The target was a STAS domain-containing protein from Magnetospirillum, and the sequence used may be just one domain of it.

Target sequence: MDGGIVICLTGRVDYAAVGSFTSIIETAQELSPKRLLVDMTQVSGIDSVGFGLMIMLREALPTAQIVLSGAEGVAKRLLGLFDASSLFEIRE

The site was largely helical. Its nonpolar side chains included V49, F51, I55, M56, L81, F82 and L87, and among its polar ones were D47, S48, R58, E59, D83 and S86. The binder, a 79-residue miniprotein, faced it with its first and third helices.

Starting binder: SKEKKKRRKYVLSLILEVFIALTKLIKASAKGDKEKFEKLRKRIDELIDALEANEDVSESFKVVFKRVREYIKELEEQI

Co-folded model of the target and the binder:
């Protein structure tokens, strides 16, 4: 049960978030969870760099189940554009 | 191991570079800047080729990289 962690993203996920997101990735790697829930309900925007950060997270934790939850608007459309469901479990 | 971590970190940096270049390419497309668009497309192709040749890169990324290349082709048709 406690093999999982939750990350709550807020605000824009773009180039400005590279530093903080990289720290999140490093922490997640140290914890080595079997399951990671990324809560995107409070994400106000995302661009291609932000998607790249999500891809980096996927690659950094190759055996973890990664769930992306609550993406709406632009974020939801971006995930669809690049077939993110092939890498993540997408949850509404 | 420390060597595995170094290779993984390198892979992550290439992934980031792909999407930084893609953001710039989208802007070049919007401006109709064909010369910059082509330069960035070639860079993205080189980065993706390197990632796909790397044994440490998960097979599942091939789907995403294929979509990136398809999207770039769609943008090229509009420019």
């Amino acid at each position: 049960m406690d093999g999982g962690i939750v990350i709550c993203l807020t605000g824009r996920v773009d180039y400005a978030a590279v530093g903080s997101f990289t720290s999140i990735i490093e922490t997640a790697q140290e914890l080595s969870p079997k399951r990671l829930l990324v809560d995107m309900t409070q994400v106000s925007g995302i661009d291609s760099v932000g998607f790249g950060l999500m891809i980096m997270l996927r690659e950094a934790l190759p055996t973890a189940q990664i769930v992306l939850s609550g993406a709406e608007g632009v974020a939801k459309r971006l995930l669809g554009l690049f077939d993110a469901s092939s890498l993540f479990e997408i949850r509404e | 191991s420390k060597e595995k971590k170094k290779r993984r970190k390198y892979v992550l940096s290439l992934i980031l570079e792909v999407f930084i270049a893609l953001t710039k390419l989208i802007k070049a497309s919007a401006k109709g800047d064909k010369e910059k668009f082509e330069k960035l497309r070639k860079r993205i192709d080189e980065l993706i080729d390197a990632l796909e040749a790397n044994e440490d890169v998960s097979e599942s990324f091939k789907v995403v990289f294929k979509r990136v290349r398809e999207y770039i082709k769609e943008l090229e048709e509009q420019i």

All structures and changes in binding described here came from computer prediction, with nothing measured at the bench. Each mutant was built from and compared with the reference, the best design up to that point. Mutations always refer to binder residues.

## L12→A

L12, in the first helix, lay against the target's M56 and E59. Shortening it to alanine gave a predicted loss, so leucine stayed. A12 reached only M56, and the binder's neighboring I15 lost touch with both residues. A methyl group was probably too small to fill this space.

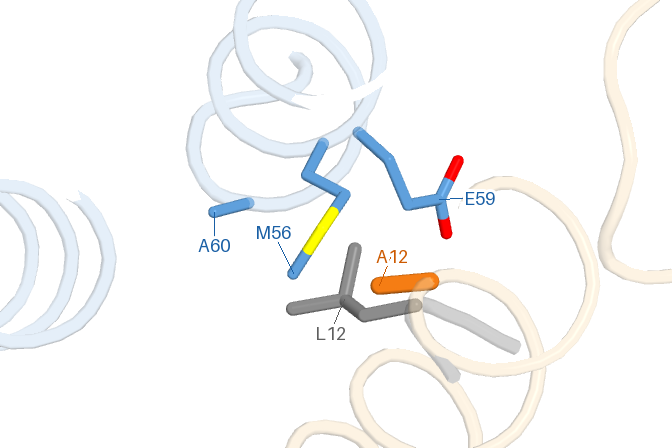
L12→A beside target M56, E59 and A60, with the old side chain gray, the new one orange and the target blue. Dashes in these pictures mark polar contacts in a single prediction; the text counts only contacts that most of the models share.

## V68→Y

V68, in the third helix, rested on the target's F82. The tyrosine mutant ranked far worse and was dropped. Y68 still met F82, but distant contacts disappeared, including that of the binder's L22 with target S48. The large ring may have crowded the interface and shifted the binder.

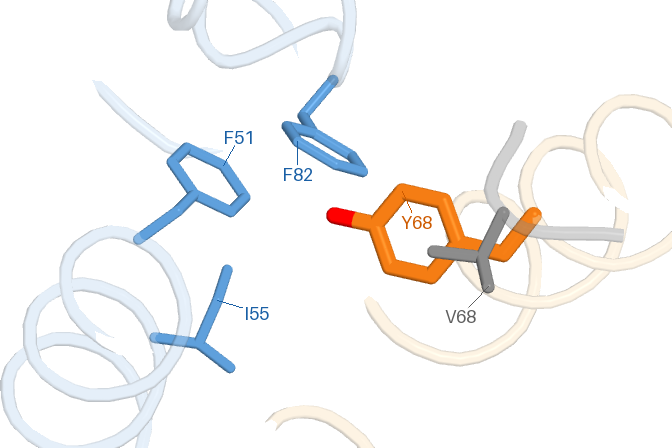
V68→Y with target F51, I55 and F82.

## L12→I

This mutation replaced the leucine touching target M56 and E59 with its isomer. The mutant was inferior by the score and was set aside. I12 kept both partners, although the binder's I15 lost M56 and its L16 lost target V18. Together with the alanine result, this suggested that leucine's shape mattered as well as its size.

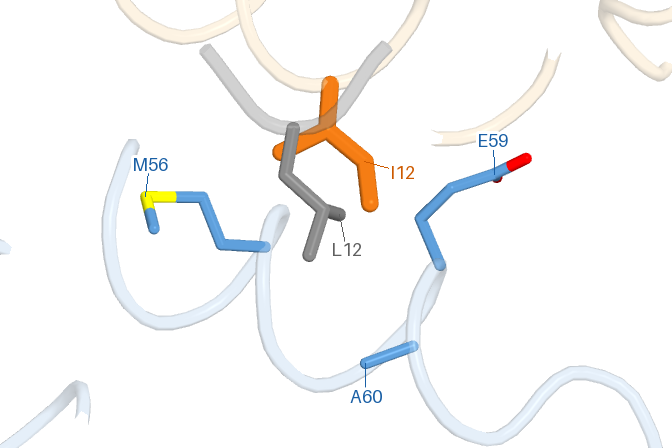
L12→I with target M56, E59 and A60.

## I20→F

I20, in the first helix, touched the target's Y15. With phenylalanine there, the binder was less likely to bind, by the model, and isoleucine remained. F20 met target V49 instead, and the binder's T23 gained hydrogen bonds to S48, while V11, I15 and L16 each lost contact area with the target. The ring perhaps improved one end of the helix at the other's expense.

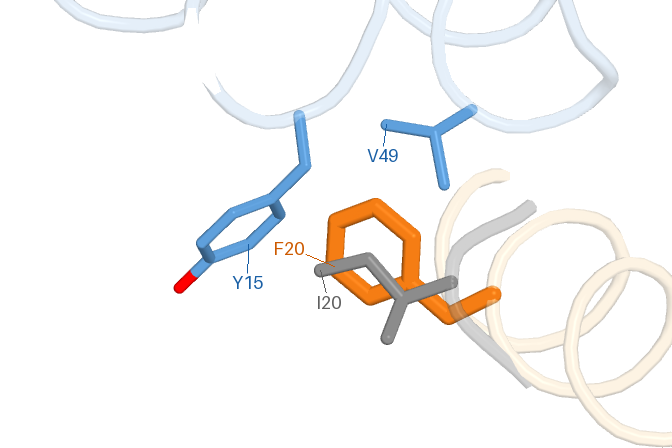
I20→F with target Y15 and V49.

## R67→K

R67, in the third helix, formed a salt bridge with target D83, hydrogen-bonded to the backbone of L81, and leaned on F82 and D83. Lysine ranked about the same and was not adopted. K67 kept the packing without the polar bonds, which therefore seemed to contribute little.

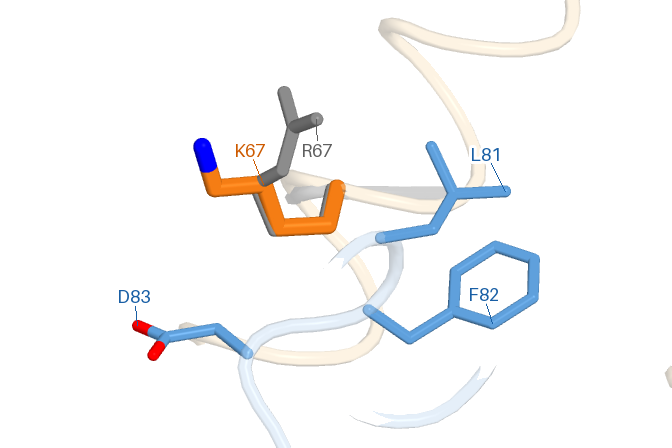
R67→K with target L81, F82 and D83.

## Y71→E

Y71, farther along the third helix, covered the target's L81 and F82. Glutamate ranked lower, leaving the reference unchanged. E71 only grazed L81 and no longer reached F82. A smaller, charged side chain was presumably a poor cover for this nonpolar patch.

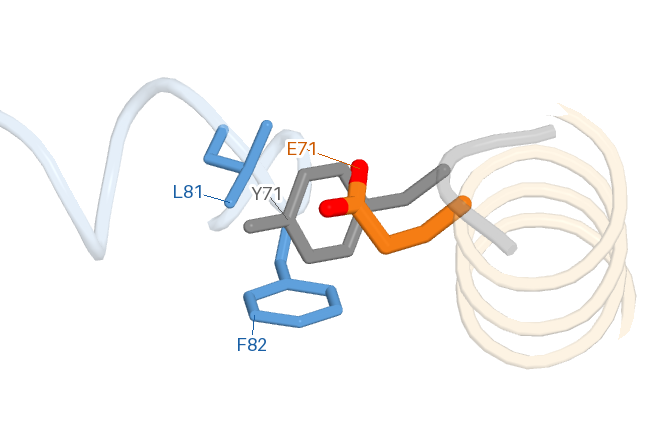
Y71→E with target L81 and F82.

## I15→M

I15 sat against target I55, M56 and E59. Methionine brought a predicted loss and was discarded. M15 retained only I55, and the binder's I20 slipped off target Y15. Both side chains are hydrophobic, so the compact, branched isoleucine may simply have fitted better than a flexible chain.

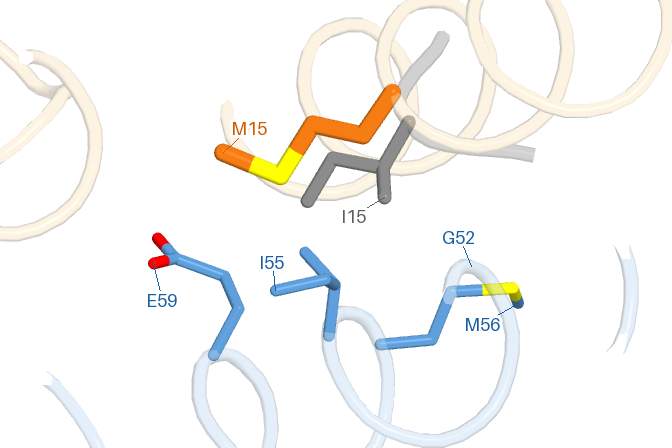
I15→M with target G52, I55, M56 and E59.

## L16→K

L16 contacted the target's V18 and M56. The lysine mutant ranked worse, so leucine was retained. K16 held on to M56 but lost V18, and new hydrogen bonds between the binder's T23 and target S48 did not make up the difference. Placing a charge among nonpolar residues was the likely cost.

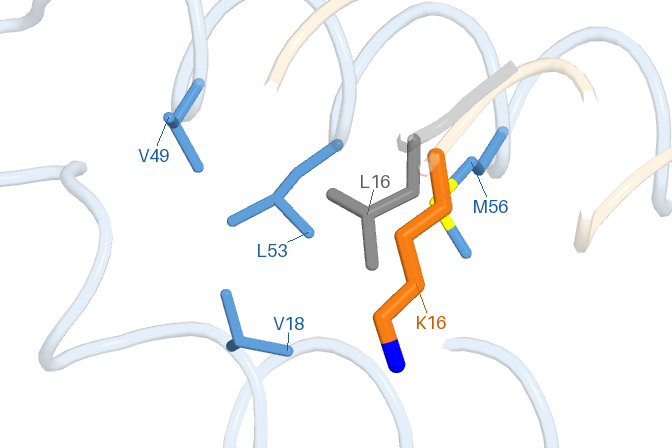
L16→K with target V18, V49, L53 and M56.

## D56→Q

The binder's D56, in a loop, just brushed target E59. Glutamine left the ranking essentially unchanged and was not kept. Q56 was equally peripheral, which probably explained why removing a negative charge near E59 achieved so little.

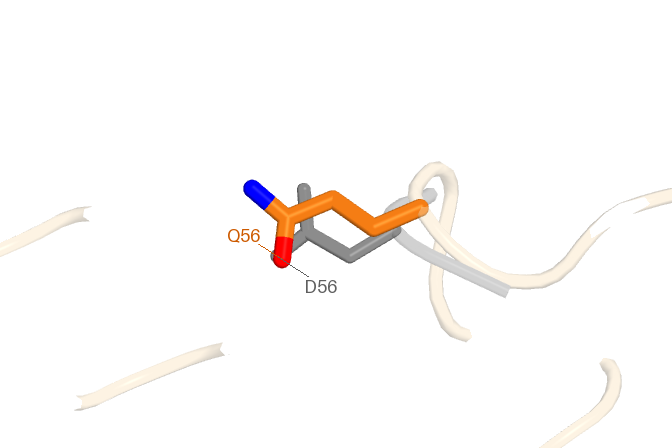
D56→Q, with no target residue near enough to draw.

## F61→Y

F61, early in the third helix, nestled against target I55, R58, E59 and L87. Tyrosine was superior by the score, and this mutant became the reference. Y61 gave up R58 but kept the other partners and added a hydrogen bond to E59. Elsewhere some first-helix contacts with target M56 and E59 vanished, while the binder's L16 reached G52, F19 reached F82 and T23 reached V49. Tyrosine plausibly suited this boundary, offering a ring to the nonpolar residues and a hydroxyl to the carboxylate.

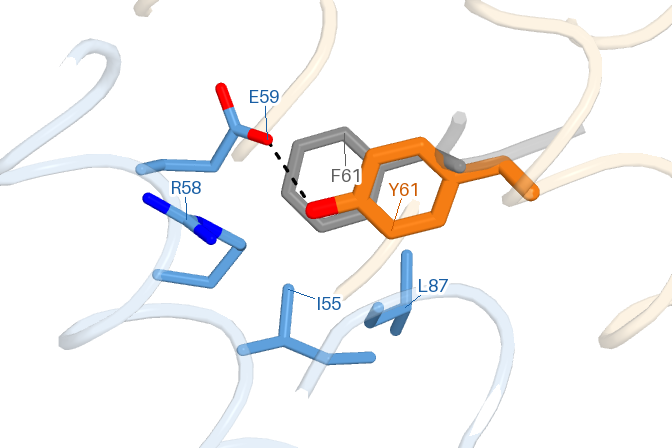
F61→Y with target I55, R58, E59 and L87.

## K2→G

K2, at the start of the first helix, had no lasting contact with the target. Glycine produced neither a predicted gain nor a loss, and lysine stayed. G2 made no steady contact either, so the position appeared to lie outside the interface.

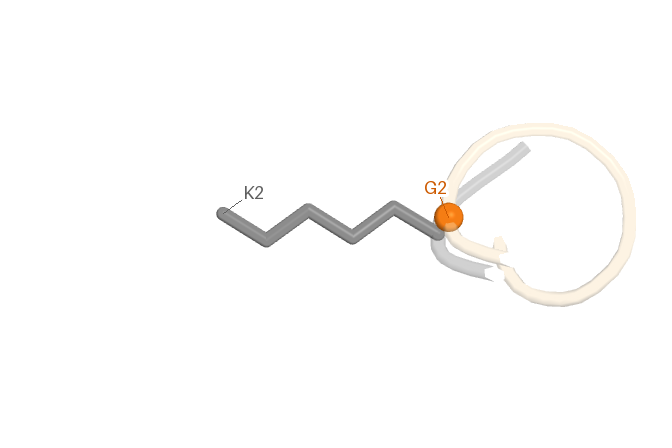
K2→G, with no target residue within drawing range.

## T23→Q

In the reference, T23 touched target V49 and hydrogen-bonded to its backbone. The glutamine mutant ranked far higher and took over as the reference, carrying Y61 with it. Q23 packed against D47 and V49 and made hydrogen bonds with S48, involving both that residue's side chain and its backbone. The binder's F19 also gained a backbone hydrogen bond to S48. Glutamine's longer reach and its amide, which can both donate and accept hydrogen bonds, probably anchored this end of the helix at the site's polar edge.

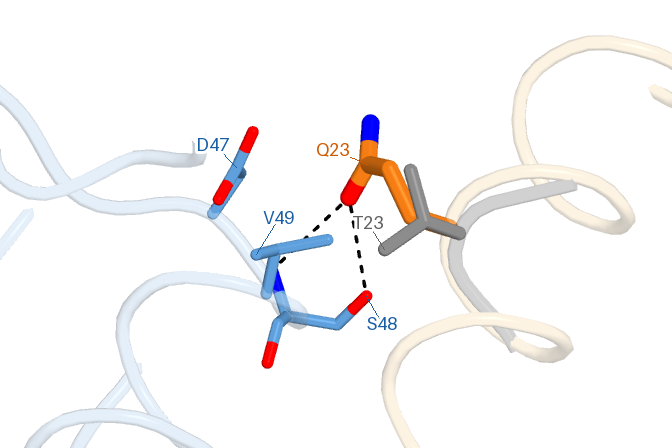
T23→Q with target D47, S48 and V49.

## R67→K in the new background

R67 now touched target L81, F82 and D83, still with its salt bridge to D83 and its hydrogen bond to the L81 backbone. Lysine again ranked level with arginine and was not carried forward. K67 kept only the packing on F82 and D83, reinforcing the inference that the polar bonds were dispensable.

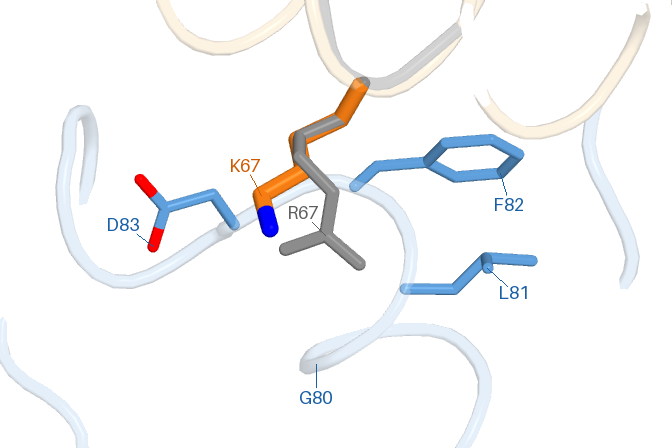
R67→K with target G80, L81, F82 and D83.

## E74→F

E74, late in the third helix, made no consistent target contact. By the model, the phenylalanine mutant was about as likely to bind, and the reference stood. F74 found no partner, and contacts elsewhere shifted only modestly. The ring was apparently too far away to help.

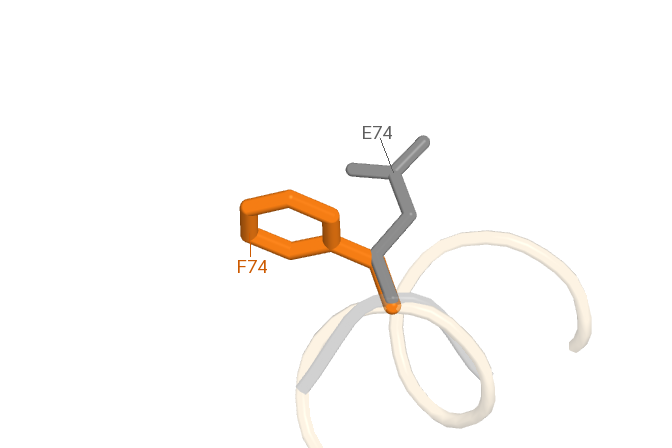
E74→F, with no target residue close enough to show.

## S60→R

S60, near the start of the third helix, rested on target S86 and was hydrogen-bonded to it. Arginine made no appreciable difference to the score, so serine remained. R60 lost the S86 contacts, touched L87 and came close to the like-charged target R58. The new packing may have offset those costs, or the S86 bonds may have mattered little.

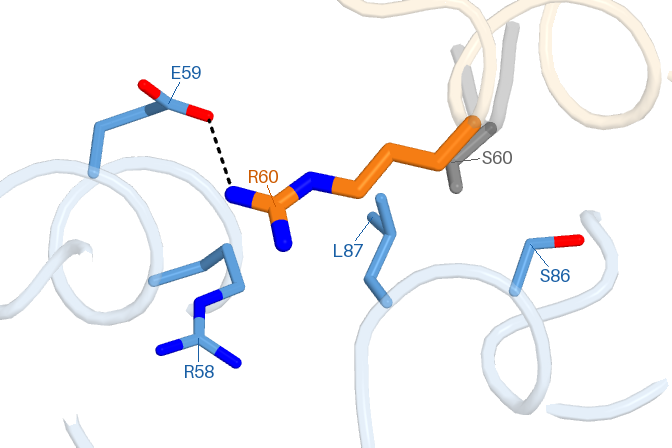
S60→R with target R58, E59, S86 and L87.

## E59→D

The binder's own E59, in the third helix, had no stable contact with the target. Aspartate ranked about equally and was not taken up. D59 preserved the charge and likewise stayed clear of the target, leaving little reason for a change.

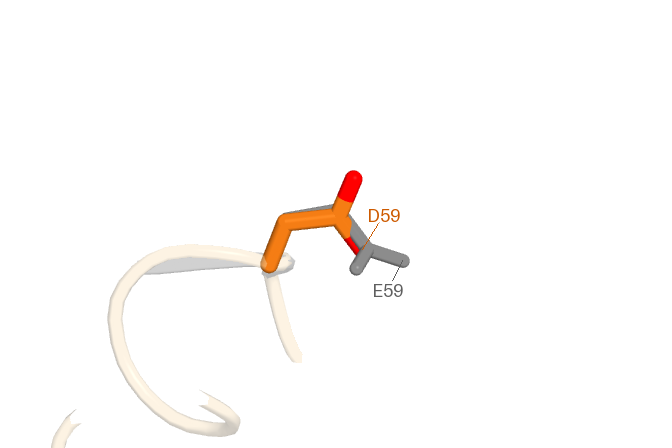
Binder E59→D, with no target residue near enough to appear.

## S60→I

Here isoleucine replaced the serine that hydrogen-bonded to target S86. The result was a large predicted loss, and the mutant was rejected. I60 traded S86 for L87, but arginine had done the same without penalty, so the contacts did not explain the drop. A rigid, beta-branched, nonpolar side chain may have fitted this spot poorly where a small or flexible polar one could be accommodated.

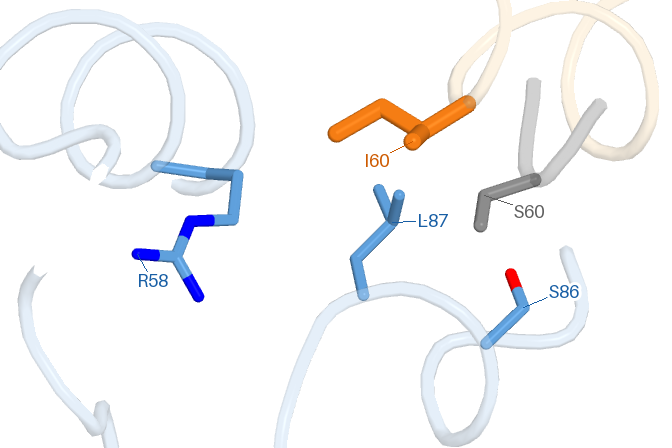
S60→I with target R58, S86 and L87.

## R8→K

In the reference, R8 of the first helix formed a salt bridge with target E59 and a hydrogen bond to its backbone. Lysine was comparable by the score, and arginine was left in place. K8 had no steady target contact, suggesting that this outlying ion pair added little.

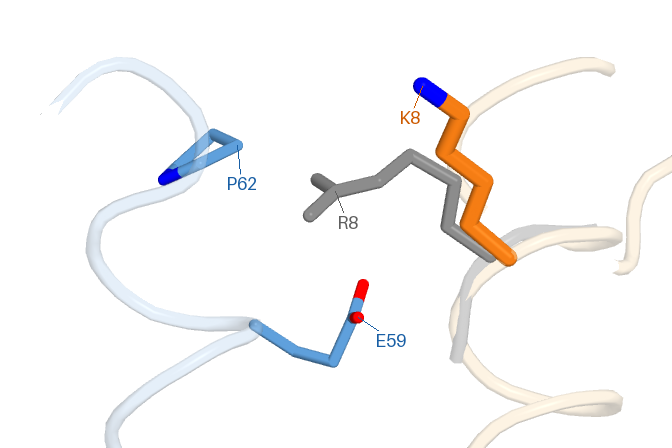
R8→K with target E59 and P62.

## What the target wanted

The best design carried T23→Q/F61→Y. It ranked far better than the start, and its interface was predicted with confidence.

Final binder: SKEKKKRRKYVLSLILEVFIALQKLIKASAKGDKEKFEKLRKRIDELIDALEANEDVSESYKVVFKRVREYIKELEEQI

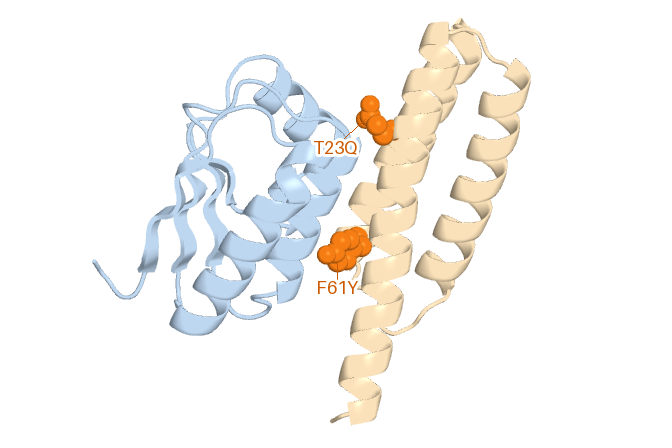
The final complex, with the target pale blue, the binder pale orange and the mutated side chains as orange spheres.

The predictions favored a closely fitted hydrophobic core. In the binder's first helix, that meant leucine at 12 and 16 against target M56, and isoleucine at 15 against I55. In the third helix, it meant a small valine at 68 and an aromatic tyrosine at 71 over target F82. The binder's F19, L22, V63 and V64 also lined the interface but were never mutated.

At the edges, the model preferred polar groups that could reach a partner: above all glutamine at 23 for target S48, then tyrosine at 61 for target E59. The salt bridges from binder positions 8 and 67 appeared optional, and the mutations at 2, 56, 59 and 74 made no real difference.

The changes to avoid, according to the predictions, were tyrosine at 68 and isoleucine at 60, which brought the largest losses, followed by charges at 16 or 71, phenylalanine at 20, and shrinking or reshaping the side chains at 12 and 15.